Nanobody recognition of a BrnT family toxin

An oily patch with a polar rim asks two things of a binder: it must cover nonpolar side chains closely enough to exclude water, and it must find partners for any polar groups buried along the way. The site considered here, on a bacterial toxin of the BrnT family, poses this problem, and the binder is a nanobody (VHH). All structures and binding outcomes below are computed by a model, and none is measured.

Target sequence: MWVDDLIWMPDIVEKLAAVHEVTQDEVEEVFRNRPRFRFIESGNIQGEDVYSAEGRTDVGRYLAVFFILKSTCQALIISARKMTGRERKRYGRK

Starting nanobody: QVQLVESGGSLVQPGGSLRLSCAASGRTSSIQAMGWFRQAPGKEREFVAAISTSGGNTNYADSAKGRFTLSRDNTKNTVYLQMNSLKPDDTAVYYCAAAHFDLVRYFGIAVSYWGQGTQVTVSS

Here is the predicted structure of the unmutated complex.
């Protein structure tokens, strides 16, 4: 999978900051720090499936980021939060 | 900018039925999925069901399958949760939820708006 850029809705930026305490910069760091991608759900529009990116910020926060992958290779951000314990265990297994 | 109002919560006996309604108002054109969560005393809020506002796709929690049916009225931005064969374990506050993305299987990650809740009590 290849992600060229992130797309942000203002309402999602506000939600991440207020509800999940995650900034845009932290999400961008996760995408730069070689995240693990997972398929989540087929979208209603062909080529717009939902994925997660599991990774770390520059200072080491473990985040799960959820996004729609557009046909243009842009990621439309849906949500982001700290990884759960199960997600961290899965992420740490190599 | 989107408001959700639930109705229909009541006291019913085990085995009974109840229909919950949730009406969305405001900037509803941006809503692509709606659904229901519930929260029993001392428990975390849990997913019940979600429906796409465009494609009719649905997803149900295991505890709801076969007993609960989620439907919607396209002209009124309203969803209905028909609950049959109710059990004491179904006692909870039921919350309507809405999202900007058409995501029914992982609906909880997409929720942007919550209703205030309607109490359902199943007691003999």
């Amino acid at each position: 999978m290849w992600v060229d850029d992130l797309i942000w809705m203002p309402d999602i930026v506000e939600k991440l900051a207020a509800v999940h305490e995650v900034t845009q910069d932290e999400v961008e760091e996760v995408f730069r720090n070689r995240p693990r991608f997972r398929f989540i759900e087929s979208g209603n529009i062909q080529g717009e499936d939902v994925y997660s990116a599991e990774g770390r910020t520059d200072v080491g926060r473990y985040l799960a980021v959820f996004f729609i992958l557009k046909s243009t290779c842009q990621a439309l951000i849906i949500s982001a939060r700290k990884m759960t314990g199960r997600e961290r265990k899965r992420y740490g297994r190599k | 900018q989107v408001q959700l109002v639930e109705s229909g919560g009541s006291l019913v006996q085990p085995g009974g039925s109840l229909r919950l309604s949730c009406a969305a108002s405001g900037r509803t054109s941006s809503i692509q999925a709606m659904g229901w969560f519930r929260q029993a005393p001392g428990k975390e809020r849990e997913f019940v069901a979600a429906i796409s506002t465009s494609g009719g796709n649905t997803n149900y929690a295991d505890s709801a399958k076969g007993r609960f049916t989620l439907s919607r009225d396209n002209t009124k931005n309203t969803v209905y949760l028909q609950m049959n064969s109710l059990k004491p374990d179904d006692t909870a506050v039921y919350y309507c939820a809405a999202a900007h993305f058409d995501l029914v299987r992982y609906f909880g990650i997409a929720v942007s708006y919550w209703g205030q809740g309607t109490q359902v009590t199943v007691s003999s």

Numbering runs sequentially along each chain and follows no antibody scheme. The target's site comprises strand residues (I40, E41, V50, F66, I68 and L76 to S79), helical residues (D11, I12, E14 and K15) and the loop residues M9 and N44. The starting nanobody meets it mainly through CDR3. Each trial mutates the best design so far and is compared with it.

The first trial is Y106S in CDR3, where the tyrosine rests against target I40 and makes a backbone hydrogen bond to target E41. In this variant, predicted recognition of the target improves over the start, and the mutation is carried forward. Serine gives up I40 but keeps the backbone bond and adds another hydrogen bond to E41, while the nanobody's Q1 gains one to target E14. The new bonds may contribute, as may relief from a ring too bulky for this spot.

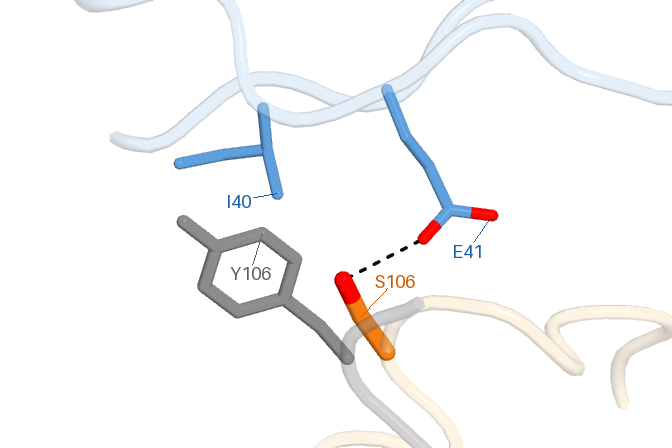
Y106S beside target I40 and E41, with the old side chain in gray, the new one in orange and the target's residues in blue. Each close-up shows one of several predicted models, with close polar atoms joined by dashes; a bond that most other predictions lack is treated as absent in the text.

The next trial, I109V, shortens a CDR3 side chain that leans on target F66, at a residue with a backbone hydrogen bond to target K15. For this variant, the computed affinity holds about steady, and I109 stays. Valine preserves both interactions, so the extra carbon of isoleucine seems dispensable.

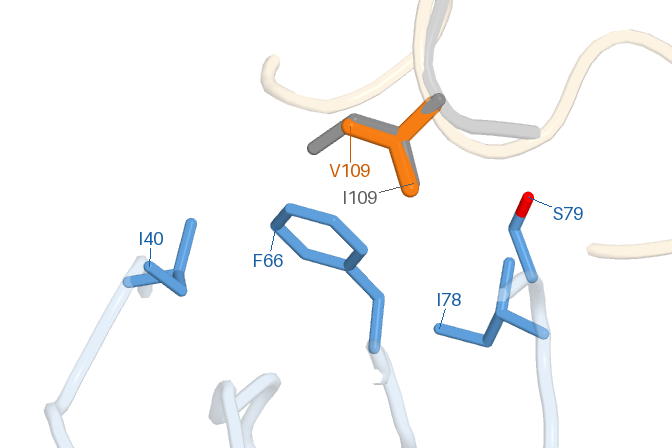
I109V with target I40, F66, I78 and S79.

I109K places a flexible, charged side chain at the same position, next to target F66 and K15. As a result, predicted affinity is lost, and the mutation is dropped. Lysine retains the local contacts, but the bond from nanobody Q1 to target E14 disappears, as does a salt bridge from nanobody R27 to target D11. A charge beside nonpolar surface is probably costly, although the local contacts do not explain the distant losses.

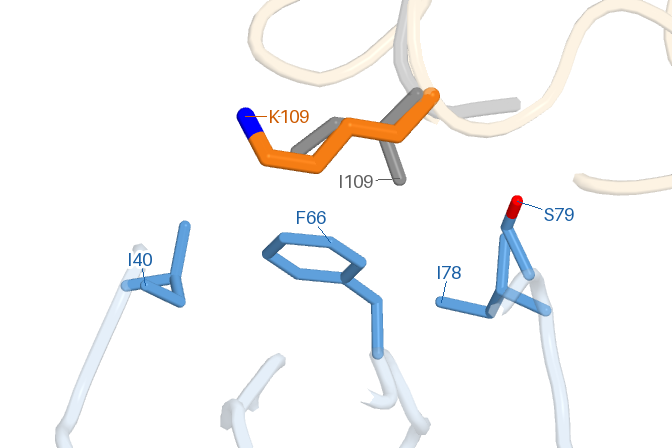
I109K with target I40, F66, I78 and S79.

In N57S+L103G, the CDR2 asparagine begins with a hydrogen bond to target N44, and the CDR3 leucine covers target V50 and I78. There is reason to expect that the pair makes binding much weaker, and it is set aside. The model finds no reliable placement for the variant. Glycine would uncover nonpolar surface and serine might not reach N44, but the two effects cannot be separated.

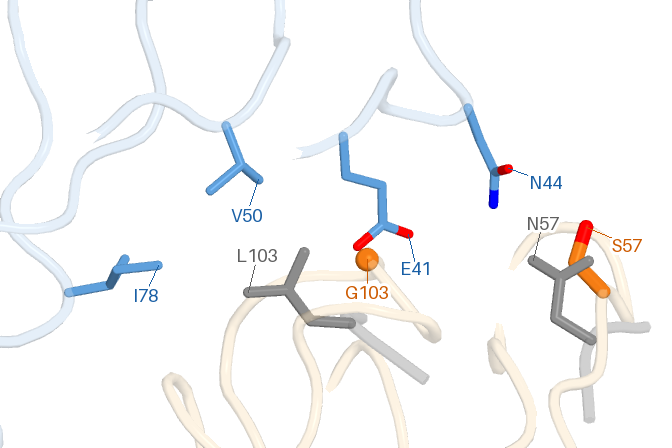
N57S+L103G with target E41, N44, V50 and I78.

A110T enlarges a CDR3 alanine that only grazes target K15 and I78. Here the mutation sharply lowers predicted binding, and alanine is retained. The complex has no dependable modelled geometry. A branched side chain may crowd the interface or distort the loop, which suggests that a lightly contacting residue can still have little room to grow.

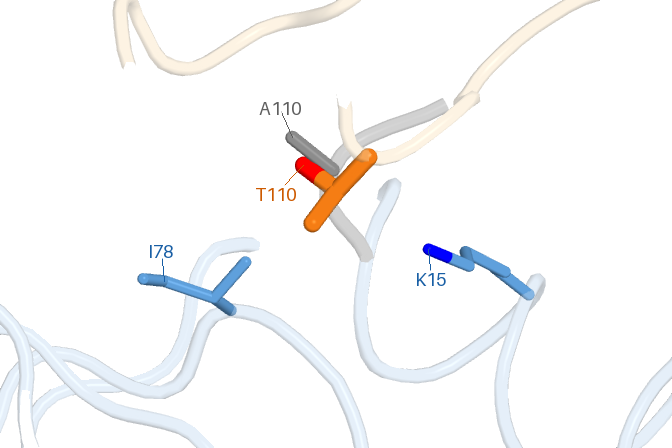
A110T laid onto the earlier design's pose, with target K15 and I78.

R27H+I109Y alters the CDR1 arginine that pairs with target D11 and the isoleucine that lies against target F66. In this variant, modelled recognition is far poorer than in the best design so far, and neither change is kept. Histidine, shorter and mostly neutral, makes no lasting target contact. Tyrosine reaches target I40 as well as F66 but loses the backbone bond to K15. Either loss could account for the decline.

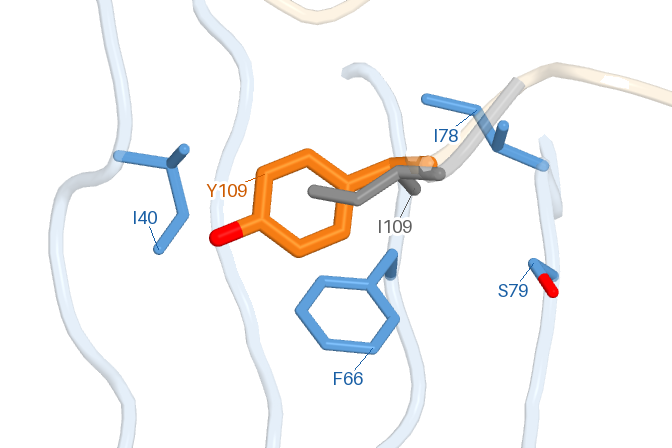
The I109Y mutation with target I40, F66, I78 and S79.

S106T+I109Y combines that tyrosine substitution with a change to the serine hydrogen-bonded to target E41. For this variant, the predicted affinity declines steeply, and the pair is discarded. Threonine touches E41 without those bonds, and nanobody Q1 lets go of target E14. Tyrosine again contacts I40 and F66 at the expense of the K15 bond. The repetition hints that a large ring displaces this stretch of backbone, though I109Y is not tested alone.

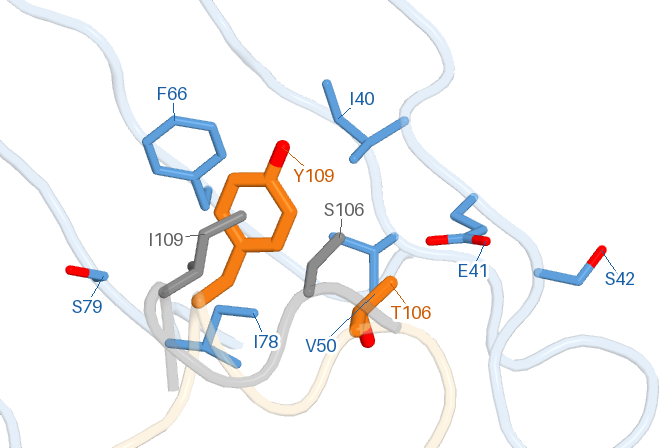
S106T+I109Y with target I40, E41, S42, V50, F66, I78 and S79.

F101Y adds a hydroxyl to the CDR3 ring that nestles among target M9, I12, I68, L76 and I78. As a result, much of the computed affinity is lost, and phenylalanine stays. Tyrosine keeps I68, L76 and I78 but leaves M9 and I12. The nanobody also loses the contacts of R27 with target D11, H100 with M9, and L103 with I78. A hydroxyl is expensive to bury without a partner, and this nonpolar pocket probably forces the ring and its neighbors to shift.

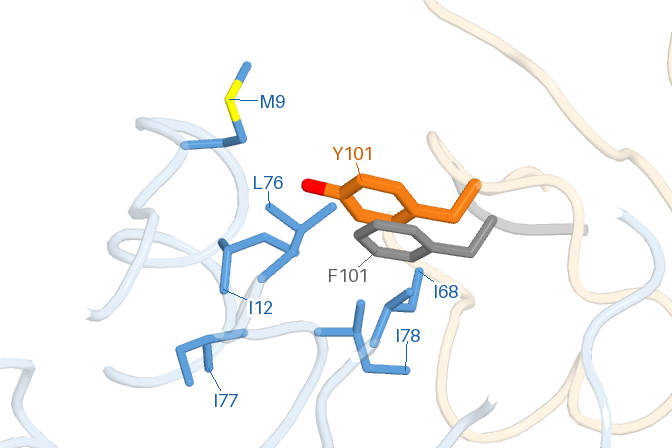
F101Y with target M9, I12, I68, L76, I77 and I78.

Y113G removes a tyrosine at the end of CDR3 that hydrogen-bonds to target D11. The mutation is expected to make binding much weaker and is not adopted. No trustworthy arrangement of the complex emerges. Besides losing the bond, glycine may loosen the base of the loop that carries most of the interface.

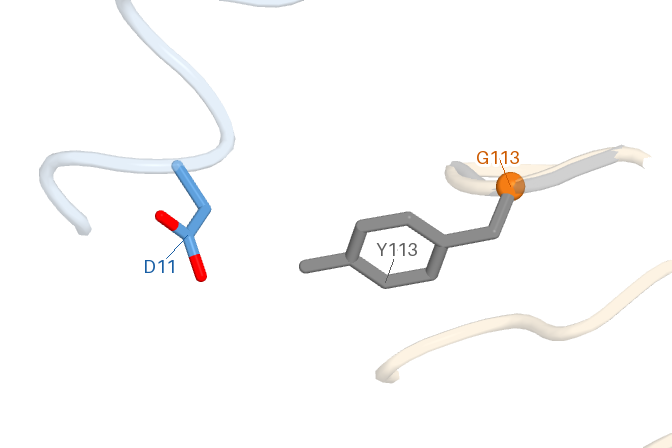
Y113G laid onto the earlier design's pose, with target D11.

S112A takes the hydroxyl from a CDR3 residue in glancing contact with target I12 and K15. Here the change lowers modelled binding, so serine remains. Alanine brushes only K15, while nanobody L103 loses target I78 and nanobody I109 loses its backbone bond to K15. These indirect effects suggest that the serine helps to hold the loop in shape.

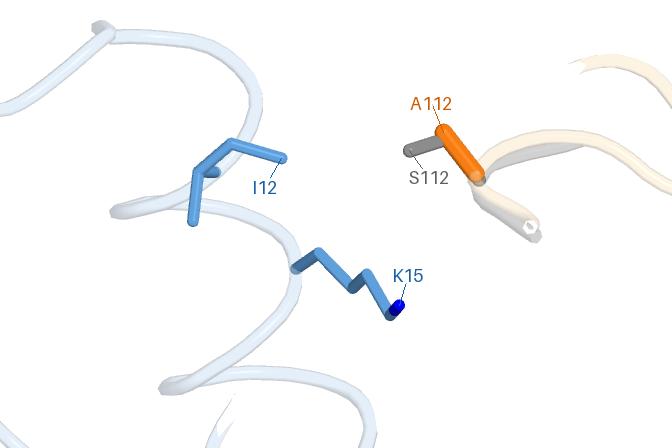
S112A with target I12 and K15.

V104I+S106I changes a CDR3 valine with no persistent target contact and the serine bonded to target E41. In this variant, predicted recognition improves over the best design so far, and both mutations are carried forward. I104 still stays clear of the target. I106 gives up the hydrogen bonds but fits against target I40, E41 and V50, and nanobody R105 gains contact with E41. Covering this strand surface with an aliphatic side chain plausibly outweighs the lost bonds, though an effect of I104 on the loop cannot be excluded.

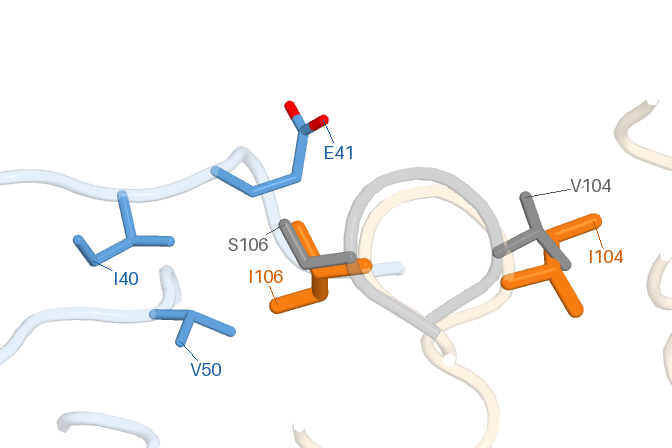
V104I+S106I with target I40, E41 and V50.

I106F+V111G replaces the new isoleucine, set against target I40, E41 and V50, and a CDR3 valine with a backbone hydrogen bond to target K15. For this variant, the computed affinity falls a long way, and both changes are rejected. The model cannot position the nanobody with confidence. The ring may be too large, or glycine may make the segment facing K15 too mobile.

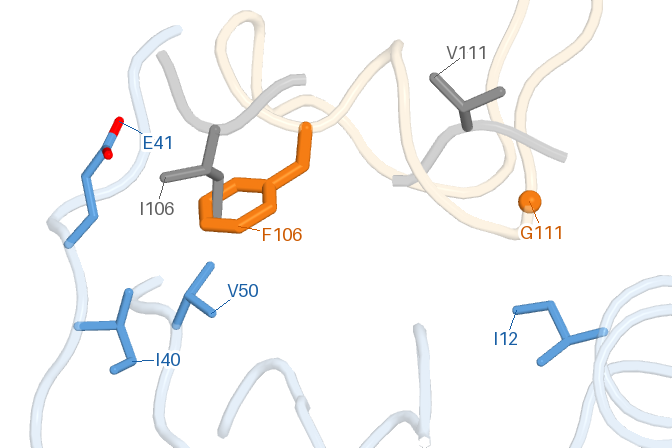
I106F+V111G with target I12, I40, E41 and V50.

D102L exchanges a CDR3 aspartate, which has backbone and side-chain hydrogen bonds with target N44, for a nonpolar residue of similar size. As a result, predicted affinity is greatly reduced, and aspartate is kept. Leucine lies against N44 without bonding to it, and nanobody I106 slips off target V50. The asparagine amide apparently needs a polar partner, for which mere contact is a poor substitute.

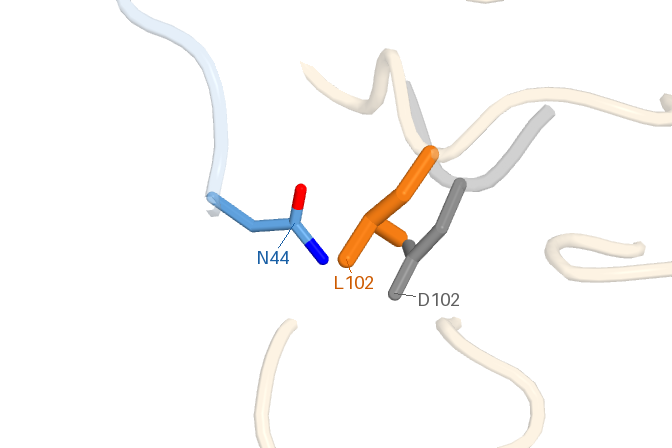
D102L with target N44.

In H100L+I106R, the CDR3 histidine begins against target M9 and D11, with a hydrogen bond to the latter, and the isoleucine spans target I40, E41 and V50. There is reason to expect much weaker binding from this pair, which goes no further. Leucine touches only D11 and cannot bond to its carboxylate. Arginine touches only I40 and forms no salt bridge with E41. Both positions lose interactions, so the cost cannot be assigned to either.

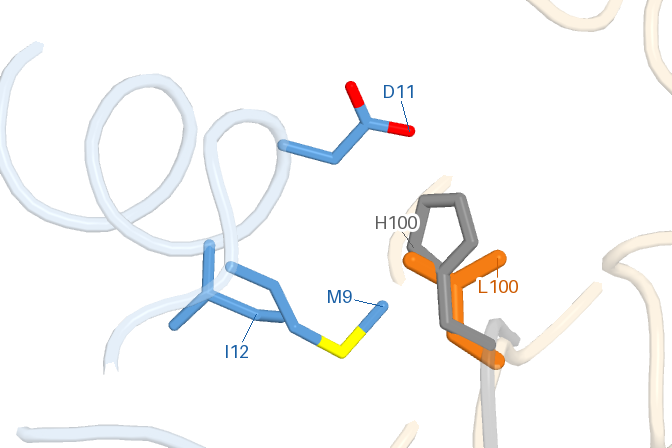
The H100L mutation with target M9, D11 and I12.

F101G+Y113P removes the ring from the target pocket lined by M9, I12, I68, L76 and I78, and replaces a tyrosine that now only skims target D11. Here the pair lowers predicted binding drastically and is abandoned. The modelled complex is too uncertain to read. An empty pocket and a proline constraining the loop's base are both plausible causes.

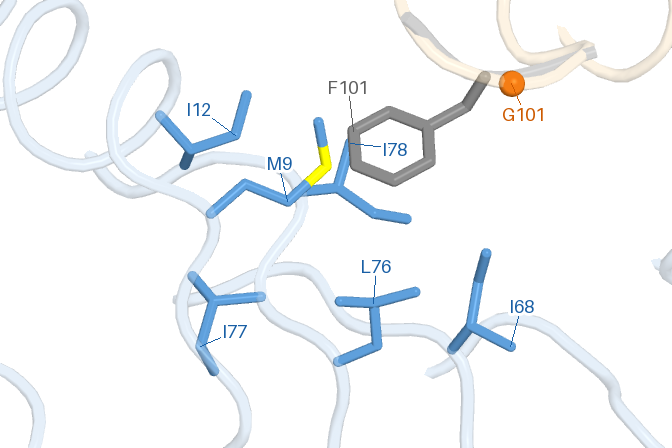
The F101G mutation laid onto the earlier design's pose, with target M9, I12, I68, L76, I77 and I78.

I106A trims the side chain that covers target I40, E41 and V50. In this variant, computed recognition is poorer than in the best design so far, and isoleucine stays. Alanine reaches only E41, and nanobody D102 loses its backbone bond to target N44. This single mutation supports the inference that the isoleucine side chain itself contributes, probably by shielding I40 and V50.

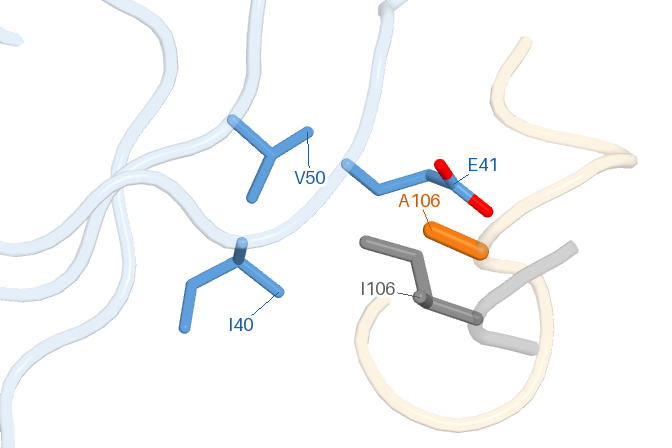
I106A with target I40, E41 and V50.

F101P+I106V changes both the ring in the target's nonpolar pocket and the isoleucine beside target I40 and V50. For this variant, the predicted affinity declines severely, and neither mutation is taken up. The nanobody settles into no convincing orientation. Proline is unlikely to fill the pocket and restricts the backbone, but the share of the milder valine substitution is unknown.

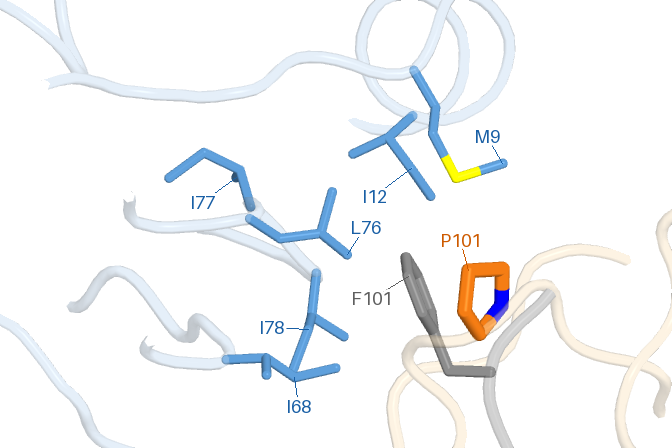
The F101P mutation with target M9, I12, I68, L76, I77 and I78.

F101Y+R105A puts a hydroxyl on the pocket ring again and truncates a CDR3 arginine that lies along target E41. As a result, modelled affinity drops heavily, and the pair is left behind. No firm picture of the complex is obtained. F101Y alone is costly in the earlier design, so this outcome says little about the arginine.

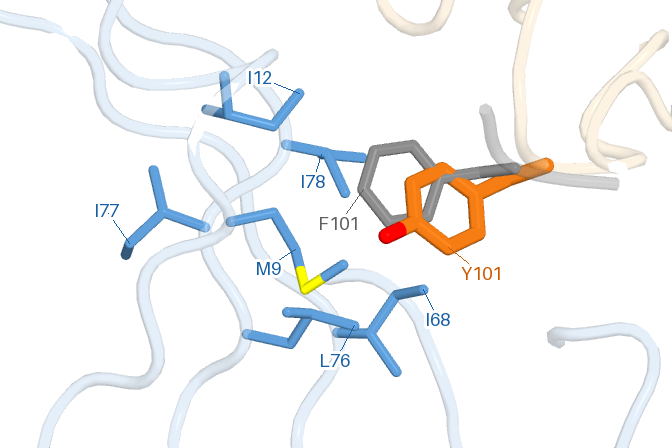
The F101Y mutation with target M9, I12, I68, L76, I77 and I78.

F101Y+I106S pairs the same pocket substitution with a return to serine at the position covering target I40, E41 and V50. The combination is expected to make binding much weaker and is not retained. Serine recovers its hydrogen bonds to E41 but leaves I40 and V50. Tyrosine holds target I12, L76 and I78 without M9 or I68, and the nanobody's H100 and L103 again lose M9 and I78, respectively. Those recurring losses fit the idea that the hydroxyl disturbs the pocket, although the serine may add to the cost.

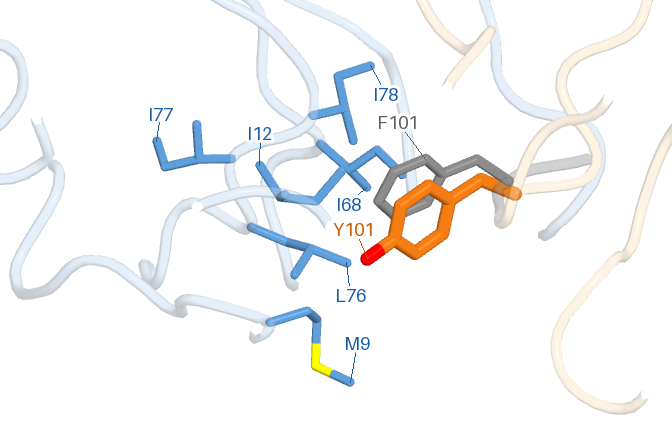
The F101Y mutation with target M9, I12, I68, L76, I77 and I78.

The best design overall is the V104I+S106I variant, which differs from the start by V104I+Y106I. It is predicted to bind far better than the starting nanobody, and its interface is modelled with confidence.

Final nanobody: QVQLVESGGSLVQPGGSLRLSCAASGRTSSIQAMGWFRQAPGKEREFVAAISTSGGNTNYADSAKGRFTLSRDNTKNTVYLQMNSLKPDDTAVYYCAAAHFDLIRIFGIAVSYWGQGTQVTVSS

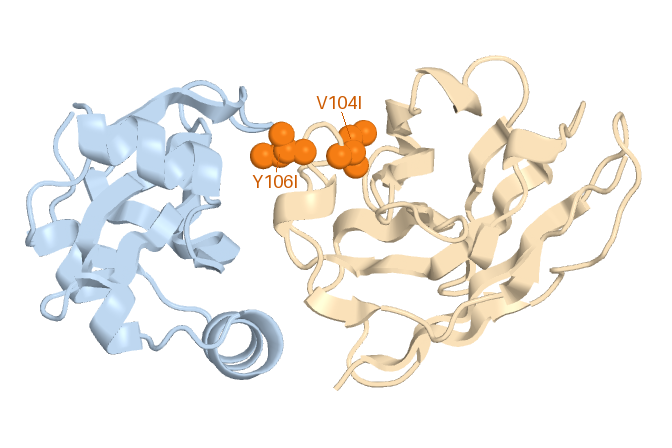
The final complex, with the target in pale blue, the nanobody in pale orange and the side chains that differ from the start as orange spheres.

On this target, the predictions favor a CDR3 that matches nonpolar surface closely and keeps its hydrogen bonds at the rim. Nanobody F101 fills the pocket formed by target M9, I12, I68, L76 and I78, and L103 covers target V50 and I78 beside it. Nanobody position 106 does best with isoleucine, in the company of I104, against target I40, E41 and V50, while position 109 accepts isoleucine or valine against target F66. At the rim, the favored design pairs nanobody D102 with target N44 and H100 with target D11, rests R105 along target E41, and bonds to target K15 through backbone hydrogen bonds at I109 and V111.

The predictions disfavor a hydroxyl on the nanobody's ring at 101, leucine at 102, shrinking 106 to alanine, and lysine at 109. Large rings at 106 or 109 are also suspect, though the evidence comes mostly from paired mutations. Nanobody A110, S112 and Y113 are best left unchanged, since altering any of them weakens predicted binding despite their modest contact with the target.